Designing a minibinder for the ferric uptake regulation protein

Target sequence: MHCLVAEEHDSSASFETFYSHFQKITMRLKLRYSNRQEKLLKALFSSTAYLSAFEIQKVLKEVYHTRISLTHLYTLLAFLEKLDLLHVVITPSQNVKQYRLKRSFHQDHLVCIKCGSITPFYHPNIEKEQDEILLQHRFLGIHHTMILYGVCQRCHHE

Starting binder: NSEELRKEVIKEIFKVKEEFREEARKEVKKAGGDKDKAQAIIEESSFNFRFFLAFVLMALFFNQ

Predicted starting complex, target first:
Amino acid sequence: MHCLVAEEHDSSASFETFYSHFQKITMRLKLRYSNRQEKLLKALFSSTAYLSAFEIQKVLKEVYHTRISLTHLYTLLAFLEKLDLLHVVITPSQNVKQYRLKRSFHQDHLVCIKCGSITPFYHPNIEKEQDEILLQHRFLGIHHTMILYGVCQRCHHE
Amino acid sequence: NSEELRKEVIKEIFKVKEEFREEARKEVKKAGGDKDKAQAIIEESSFNFRFFLAFVLMALFFNQ
């Protein structure tokens, strides 16, 4: 079983919309950027399938005419993973990570340690407090992941 | 000067964040009180901003 993640989201705002904002910033601020990184994001944005790092490298070479070492590619994928922009699964038969771009928001979760049930939740006051913590520490707020572990009502009744 | 560049990039990031939020507010108004549509619009806007942010931060951290 390679992937059970349902498609979270159909096509969002077009690639051109966010790209024009990026282009404006790079031109105004003379911000250097890598064609390699651009093609990686395009490849991930265009893909409907989970891909291993090797498969991504192959797509970059064959479709986007862009070479990247696997070492460099893993560095970029790890960065995107830390930003919570990738679904990552491990195939049991190959024991390798496979990546797909997330297309929807991320929710926080309750996890039962006894039965493994997963309950999504969203709490605006918690979101506000997390934003305040980031601001107090002068962080640019990008993302958070919160998992609350416990024992669900069913399991707790025993 | 990389400190000055980082400050300017941060200013632009927050400006773009507000642009996405304002556009989302307009689209939520067009949804006319439909809570499912409003939620989807807000969620999509947040995701699109994070994707834009990833592009900018990759450039800032890996190419300067």
């Amino acid at each position: 079983m390679h992937c059970l993640v349902a498609e979270e989201h159909d096509s969002s705002a077009s690639f051109e919309t966010f790209y024009s904002h990026f282009q404006k910033i790079t031109m105004r601020l003379k911000l250097r950027y890598s064609n390699r990184q651009e093609k990686l994001l395009k490849a991930l944005f265009s893909s409907t399938a989970y891909l291993s790092a090797f498969e991504i490298q192959k797509v970059l070479k064959e479709v986007y005419h862009t070479r990247i070492s696997l070492t460099h590619l893993y560095t970029l994928l790890a960065f995107l993973e830390k930003l919570d922009l990738l679904h990552v699964v491990i195939t049991p038969s190959q024991n390798v990570k496979q990546y797909r771009l997330k297309r929807s928001f991320h929710q926080d979760h309750l996890v039962c340690i006894k039965c493994g049930s997963i309950t999504p939740f969203y709490h605006p006051n918690i979101e506000k407090e997390q934003d305040e913590i980031l601001l107090q520490h002068r962080f640019l707020g990008i993302h958070h992941t919160m998992i609350l572990y416990g024992v669900c009502q069913r399991c707790h009744h025993e | 000067n990389s400190e000055e560049l980082r400050k300017e990039v941060i200013k632009e990031i927050f400006k773009v964040k507000e642009e996405f939020r304002e556009e989302a507010r307009k689209e939520v108004k067009k949804a006319g009180g439909d809570k499912d549509k409003a939620q989807a619009i807000i969620e999509e806007s947040s995701f699109n901003f994070r994707f834009f942010l990833a592009f900018v931060l990759m450039a800032l951290f890996f190419n300067q």

Every structure and binding outcome here comes from computation, not experiment.

Problem: Step 1 changes the starting binder from E to D at position 12, in helix 1, and L to P at position 57, in helix 2. What happens?

Solution: The predicted effect is negative, so both changes are dropped. Binder E12 lies against target I25 and forms a salt bridge with R28, while binder L57 touches target F79. The variant cannot be placed reliably. Shortening the acid and putting proline inside a helix are both plausible causes.

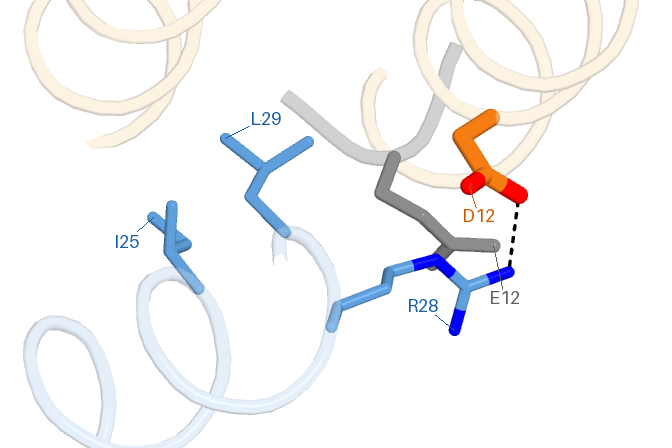
E to D at position 12 near target I25, R28 and L29, with the old side chain gray, the new one orange and target residues blue. In every panel, a dashed line is a polar contact in that particular model; the text follows the consensus of the predictions, so the two can differ.

Problem: Step 2 makes F to S at position 61, near the end of helix 2. How does it fare?

Solution: A large loss is predicted, and the starting binder remains the working design. Its F61 rests on target F79, whereas the serine variant finds no dependable binding position. A small polar group probably cannot replace that aromatic contact.

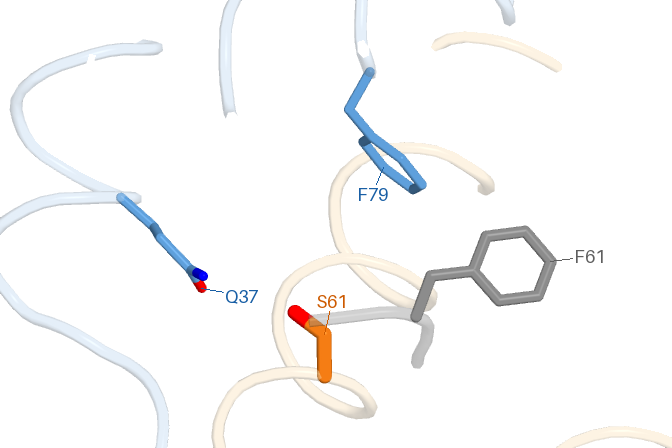
F to S at position 61, with target Q37 and F79.

Problem: Step 3 combines I to Y at position 13, in helix 1, with L to F at position 60, in helix 2. What follows?

Solution: The pair is computed to be strongly unfavorable and is discarded. Binder I13 has no consistent target contact, and L60 only grazes target L31. With the larger rings, the binder's placement becomes uncertain; the old contacts do not explain why.

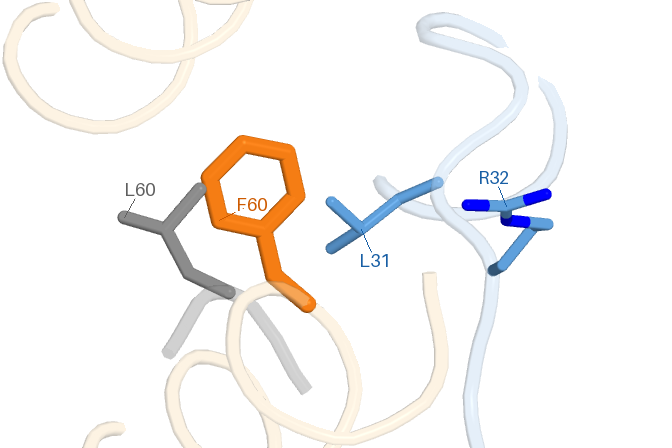
L to F at position 60, overlaid on the earlier pose, with target L31 and R32.

Problem: Step 4 tries I to T at position 10, in helix 1, and F to L at position 55, in helix 2. What is the effect?

Solution: A large predicted gain makes this the working design. Position 10 makes no lasting target contact either way. Binder L55 keeps the ring's contacts with target F18, Y19, F22 and L41 but leaves E38. Elsewhere, binder E19 gains a hydrogen bond to target H21, and binder F51 trades target F15 for L85. Leucine may fit this largely hydrophobic pocket more comfortably, though the threonine could also contribute.

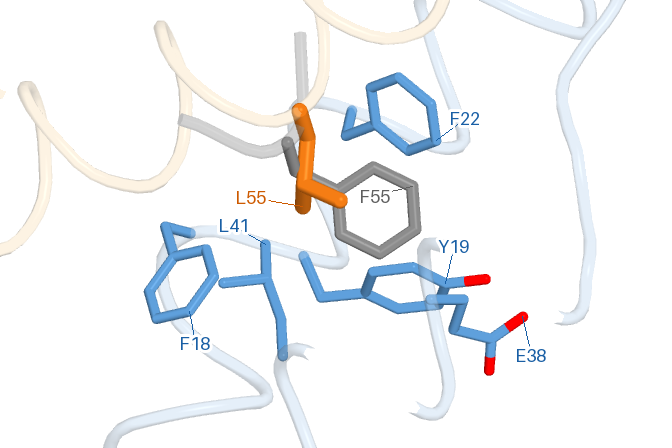
F to L at position 55, with target F18, Y19, F22, E38 and L41.

Problem: Step 5 makes F to R at position 47 and F to Y at position 51, both in helix 2. How do they compare?

Solution: The predicted effect is strongly positive, and both changes enter the working design. Binder F47 lies along target F45 and K102 to S104; R47 touches just R103, hydrogen bonding to its backbone. At binder position 51, tyrosine keeps target F18 and L101, exchanges L85 for F45, and hydrogen bonds to the K102 backbone. Its hydroxyl plausibly suits a spot where hydrophobic side chains meet an accessible loop backbone, but neither change can claim the gain alone.

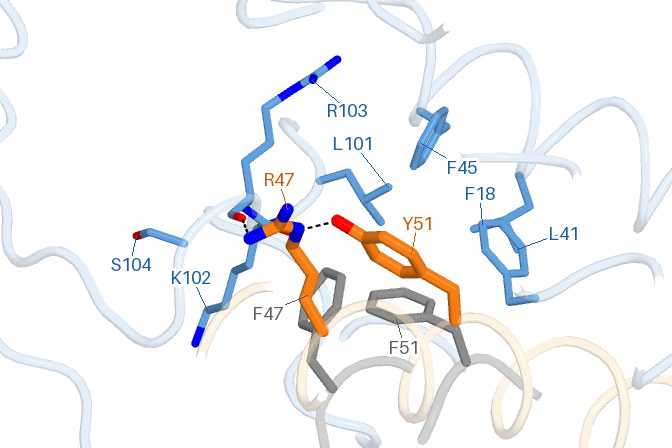
F to R at position 47 and F to Y at position 51, with target F18, F45, L101 and K102 to S104.

Problem: Step 6 pairs F to R at position 14, in helix 1, with F to L at position 62, closing helix 2. What results?

Solution: This is computed to be very unfavorable, so neither is kept. Neither residue at position 14 engages the target consistently. Binder F62 spans target T75, L76 and F79, while leucine reaches only F79, and binder Q64 loses a backbone hydrogen bond to target R32. The helix end may be less well anchored.

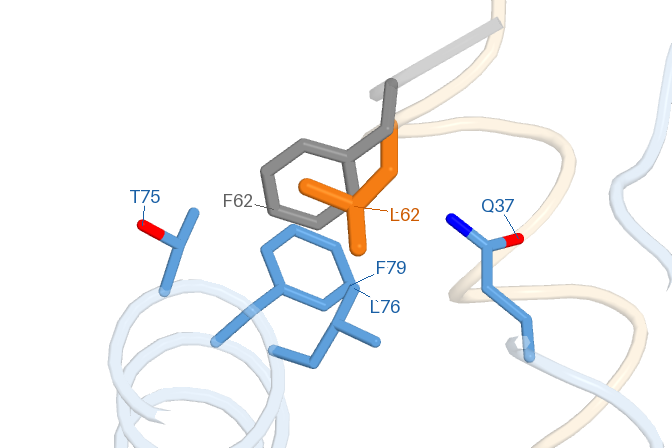
F to L at position 62, with target Q37, T75, L76 and F79.

Problem: Step 7 introduces V to A at position 9, in helix 1, and L to F at position 55. What happens?

Solution: The working design stays, as the predicted loss is large. Binder V9 sits against target L29, which alanine hardly reaches. Binder F55 adds target F15 and E38, but binder L57 and A59 lose target L83 and L31, respectively. As in step 4, the version with leucine is favored, suggesting that the ring crowds its pocket, though a second change again clouds the comparison.

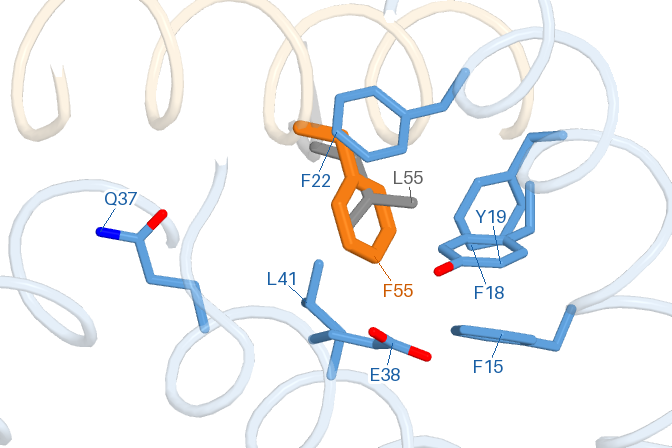
L to F at position 55, with target F15, F18, Y19, F22, E38 and L41.

Problem: Step 8 makes I to R at position 42, in helix 2. Does it matter?

Solution: The prediction is essentially unchanged, and isoleucine stays. Neither side chain has a regular partner on the target, which probably explains why a new charge is tolerated.

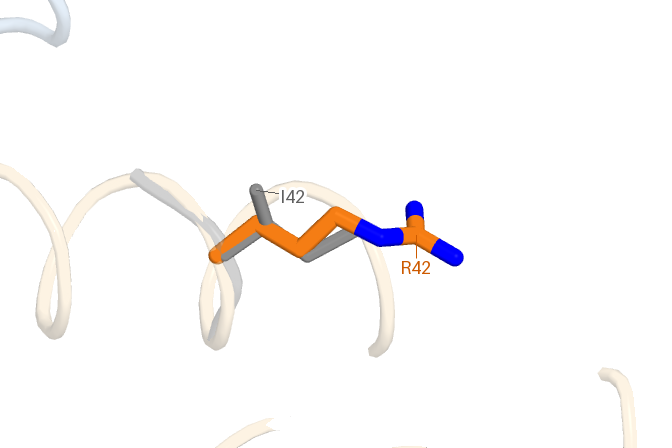
I to R at position 42, with no target residue close enough to draw.

Problem: Step 9 tries F to L at position 62 alone. How does it fare?

Solution: The predicted effect is negative, so phenylalanine stays. Its contacts with target T75, L76 and F79 give way to glancing ones with Q37 and L76. Hydrophobicity alone seems insufficient here; the broad ring probably covers this helix surface better.

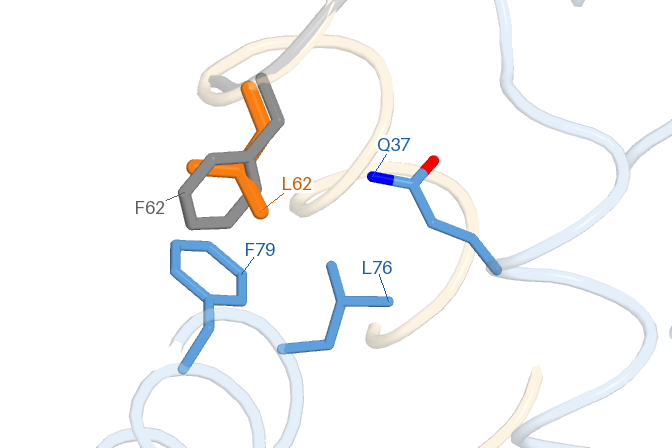
F to L at position 62, with target Q37, L76 and F79.

Problem: Step 10 makes L to M at position 5 and E to M at position 12, both in helix 1. What follows?

Solution: A large predicted loss rules out the pair. Binder L5 touches target L31, and binder E12 meets target I25 and R28. Methionine cannot form the salt bridge with R28, which may help explain why the variant has no reliable placement, though position 5 could share the blame.

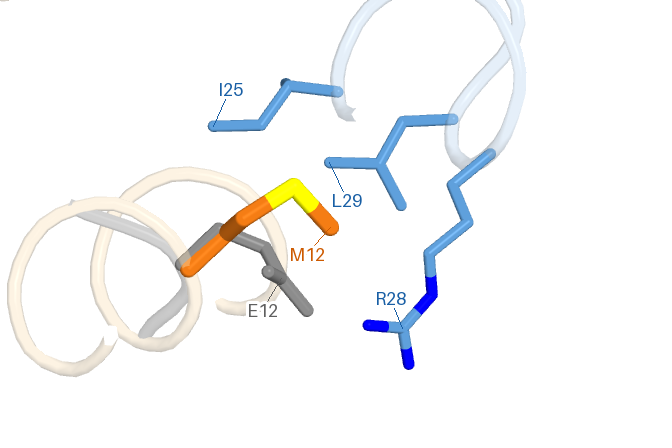
E to M at position 12, overlaid on the earlier pose, with target I25, R28 and L29.

Problem: Step 11 makes E to A at position 43, in helix 2. What is the effect?

Solution: The computed effect is neutral, and the change is not adopted. Binder E43 touches target F105, and alanine gives up that contact. This edge of the interface apparently contributes little.

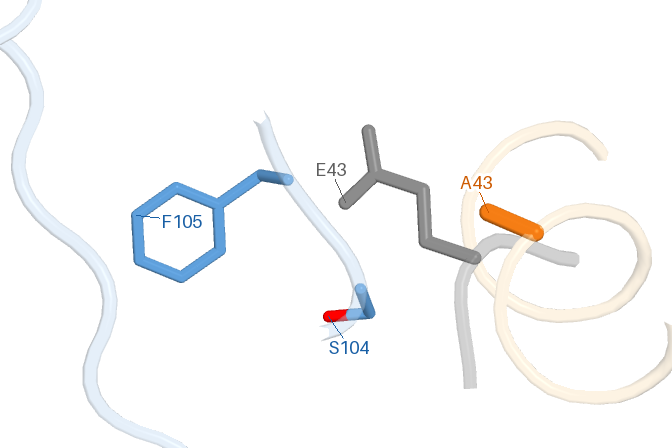
E to A at position 43, with target S104 and F105.

Problem: Step 12 combines F to V at position 52 with F to W at position 61. What happens?

Solution: The predicted effect is strongly negative, and both are dropped. Binder F52 covers target H21, F22 and I25, whereas valine touches only F18. Binder W61 keeps target F79 and adds T75, but binder Y51 loses its hydrogen bond to target K102. Leaving the patch under position 52 uncovered is a likely cost, although tryptophan is not tested separately.

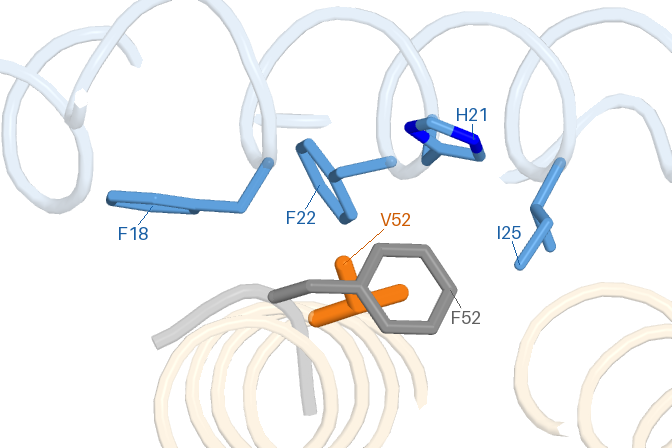
F to V at position 52, with target F18, H21, F22 and I25.

Problem: Step 13 tries R to Y at position 50 and L to Y at position 57, both in helix 2. What results?

Solution: The pair is computed to be highly unfavorable and is set aside. Binder R50 hydrogen bonds to the backbone of target L83 and D84; tyrosine bonds to the S104 backbone instead. Binder Y57 keeps target F79 and L83 and reaches G141 and I142. The binder shifts, and its E12 loses the salt bridge to target R28. The new contacts seem to come at the expense of the original fit.

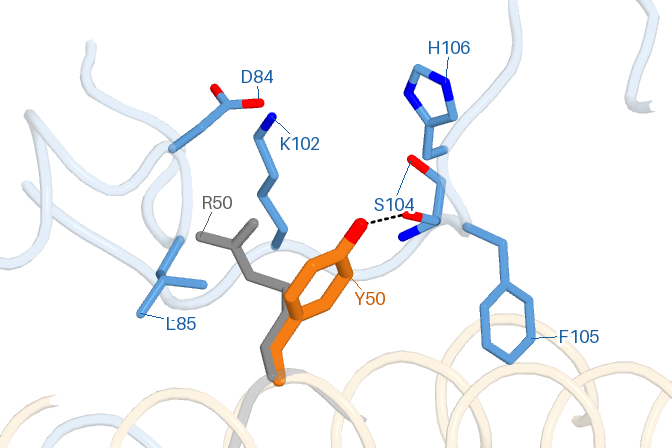
R to Y at position 50, with target D84, L85, K102 and S104.

Problem: Step 14 makes R to M at position 47. How does it compare?

Solution: The change is computed to be favorable and joins the working design. Binder M47 gives up arginine's hydrogen bond to the target R103 backbone but lies along K102, R103 and S104. Binder Y51 also gains target L85. A flexible, uncharged chain may suit this loop better than another positive charge beside its lysine and arginine.

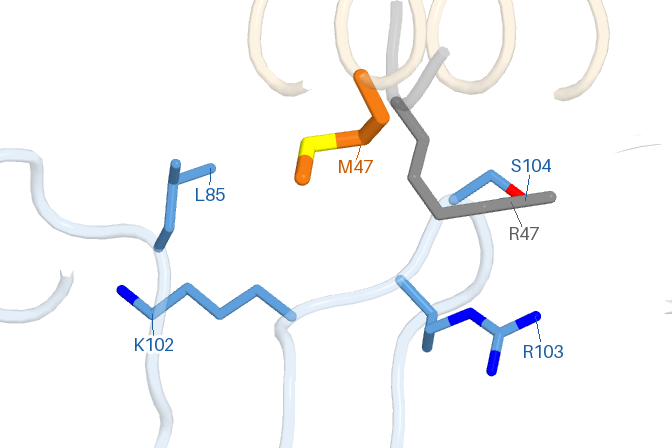
R to M at position 47, with target L85, K102, R103 and S104.

Problem: Step 15 pairs F to W at position 52 with L to P at position 60. What follows?

Solution: A large loss is predicted, so neither carries forward. Binder F52 rests on target H21, F22 and I25, and binder L60 now touches target L31. The variant's placement is uncertain. Tryptophan may be too bulky, proline may distort the helix, or both.

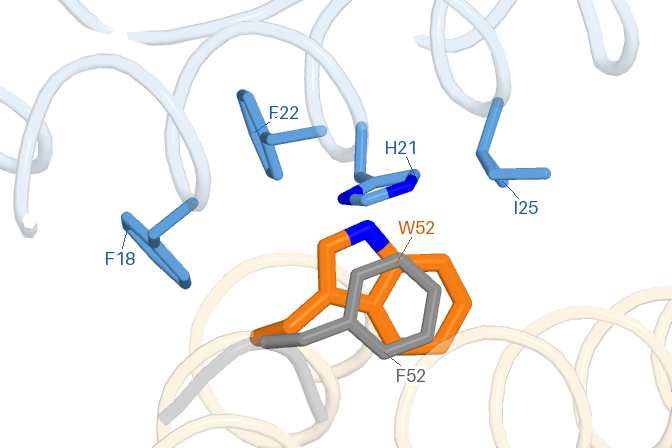
F to W at position 52, with target F18, H21, F22 and I25.

Problem: Step 16 makes A to L at position 54, in helix 2, and F to L at position 62. What happens?

Solution: The predicted effect is sharply negative, and the working design stands. Binder A54 just brushes target L80, L83 and L85, perhaps leaving too little room for leucine. The change at position 62, already unfavorable alone, removes the ring from target T75, L76 and F79. No trustworthy binding position emerges.

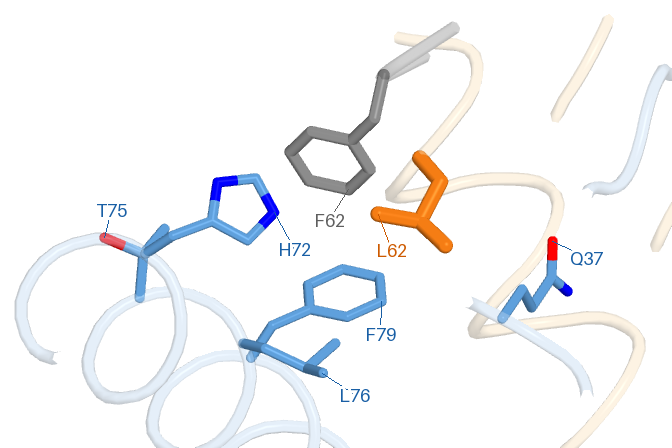
F to L at position 62, with target Q37, H72, T75, L76 and F79.

Problem: Step 17 combines V to K at position 9 with F to L at position 52. How does it fare?

Solution: Both are discarded after a large predicted loss, with no reliable placement. Lysine brings charge to where binder V9 meets hydrophobic target L29, and leucine removes the ring from target H21, F22 and I25. Either could be responsible.

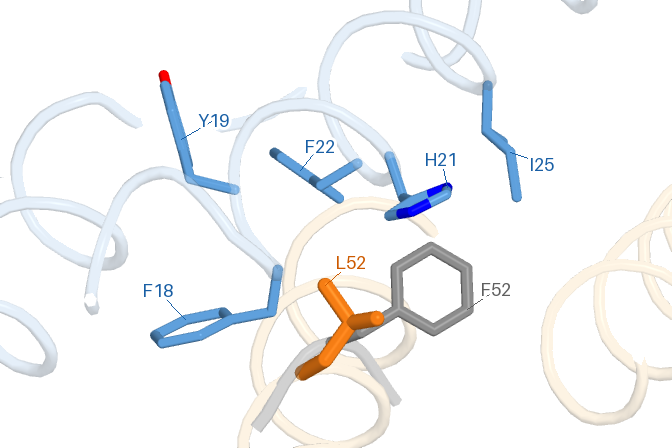
F to L at position 52, overlaid on the earlier pose, with target F18, H21, F22 and I25.

Problem: Step 18 tries K to W at position 15, in helix 1, and E to Q at position 44, in helix 2. What is the effect?

Solution: The predicted effect is negligible, so neither is kept. Binder W15 removes a positive charge near target R28 but makes no stable contact. Binder Q44 touches target S104, as glutamate does, and adds a hydrogen bond to it. These apparent benefits do not show in the outcome.

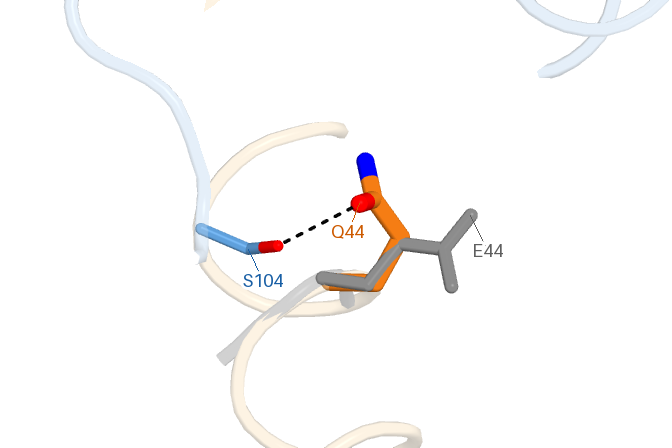
E to Q at position 44, with target S104.

The best design comes from step 14 and is a large predicted gain over the start. It carries I to T at position 10, F to M at position 47, F to Y at position 51 and F to L at position 55.

Final binder: NSEELRKEVTKEIFKVKEEFREEARKEVKKAGGDKDKAQAIIEESSMNFRYFLALVLMALFFNQ

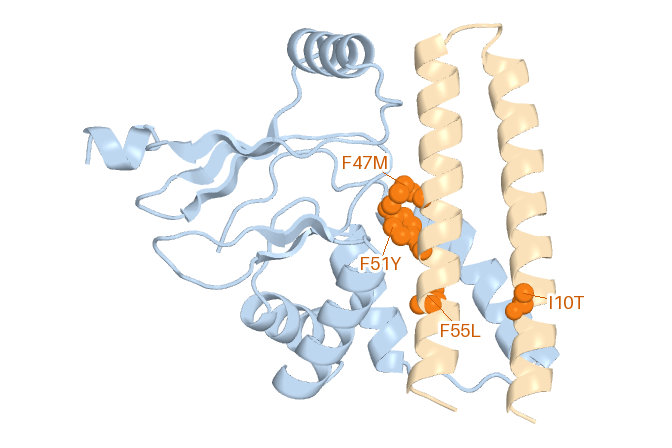
The final complex, with the target pale blue, the binder pale orange and side chains that differ from the start as orange spheres.

For this target, the predictions favor a hydrophobic face on binder helix 2. Binder L55 sits among target F18, Y19, F22 and L41, with binder F52 on target H21, F22 and I25. Phenylalanines at positions 61 and 62 cover target F79 and its neighbors, each supported by a single change. Along the target's K102 to S104 loop, methionine is preferred to arginine at position 47, and the favored designs have Y51 bonding to the backbone.

Evidence from paired changes also favors keeping binder V9 against target L29, binder E12 by target R28, binder R50 by the backbone of target L83 and D84, and a small residue at position 54. Positions 42 and 43 appear tolerant. The predictions argue against shrinking the rings at positions 52, 61 and 62, placing proline in helix 2, or adding bulk simply to make more contacts.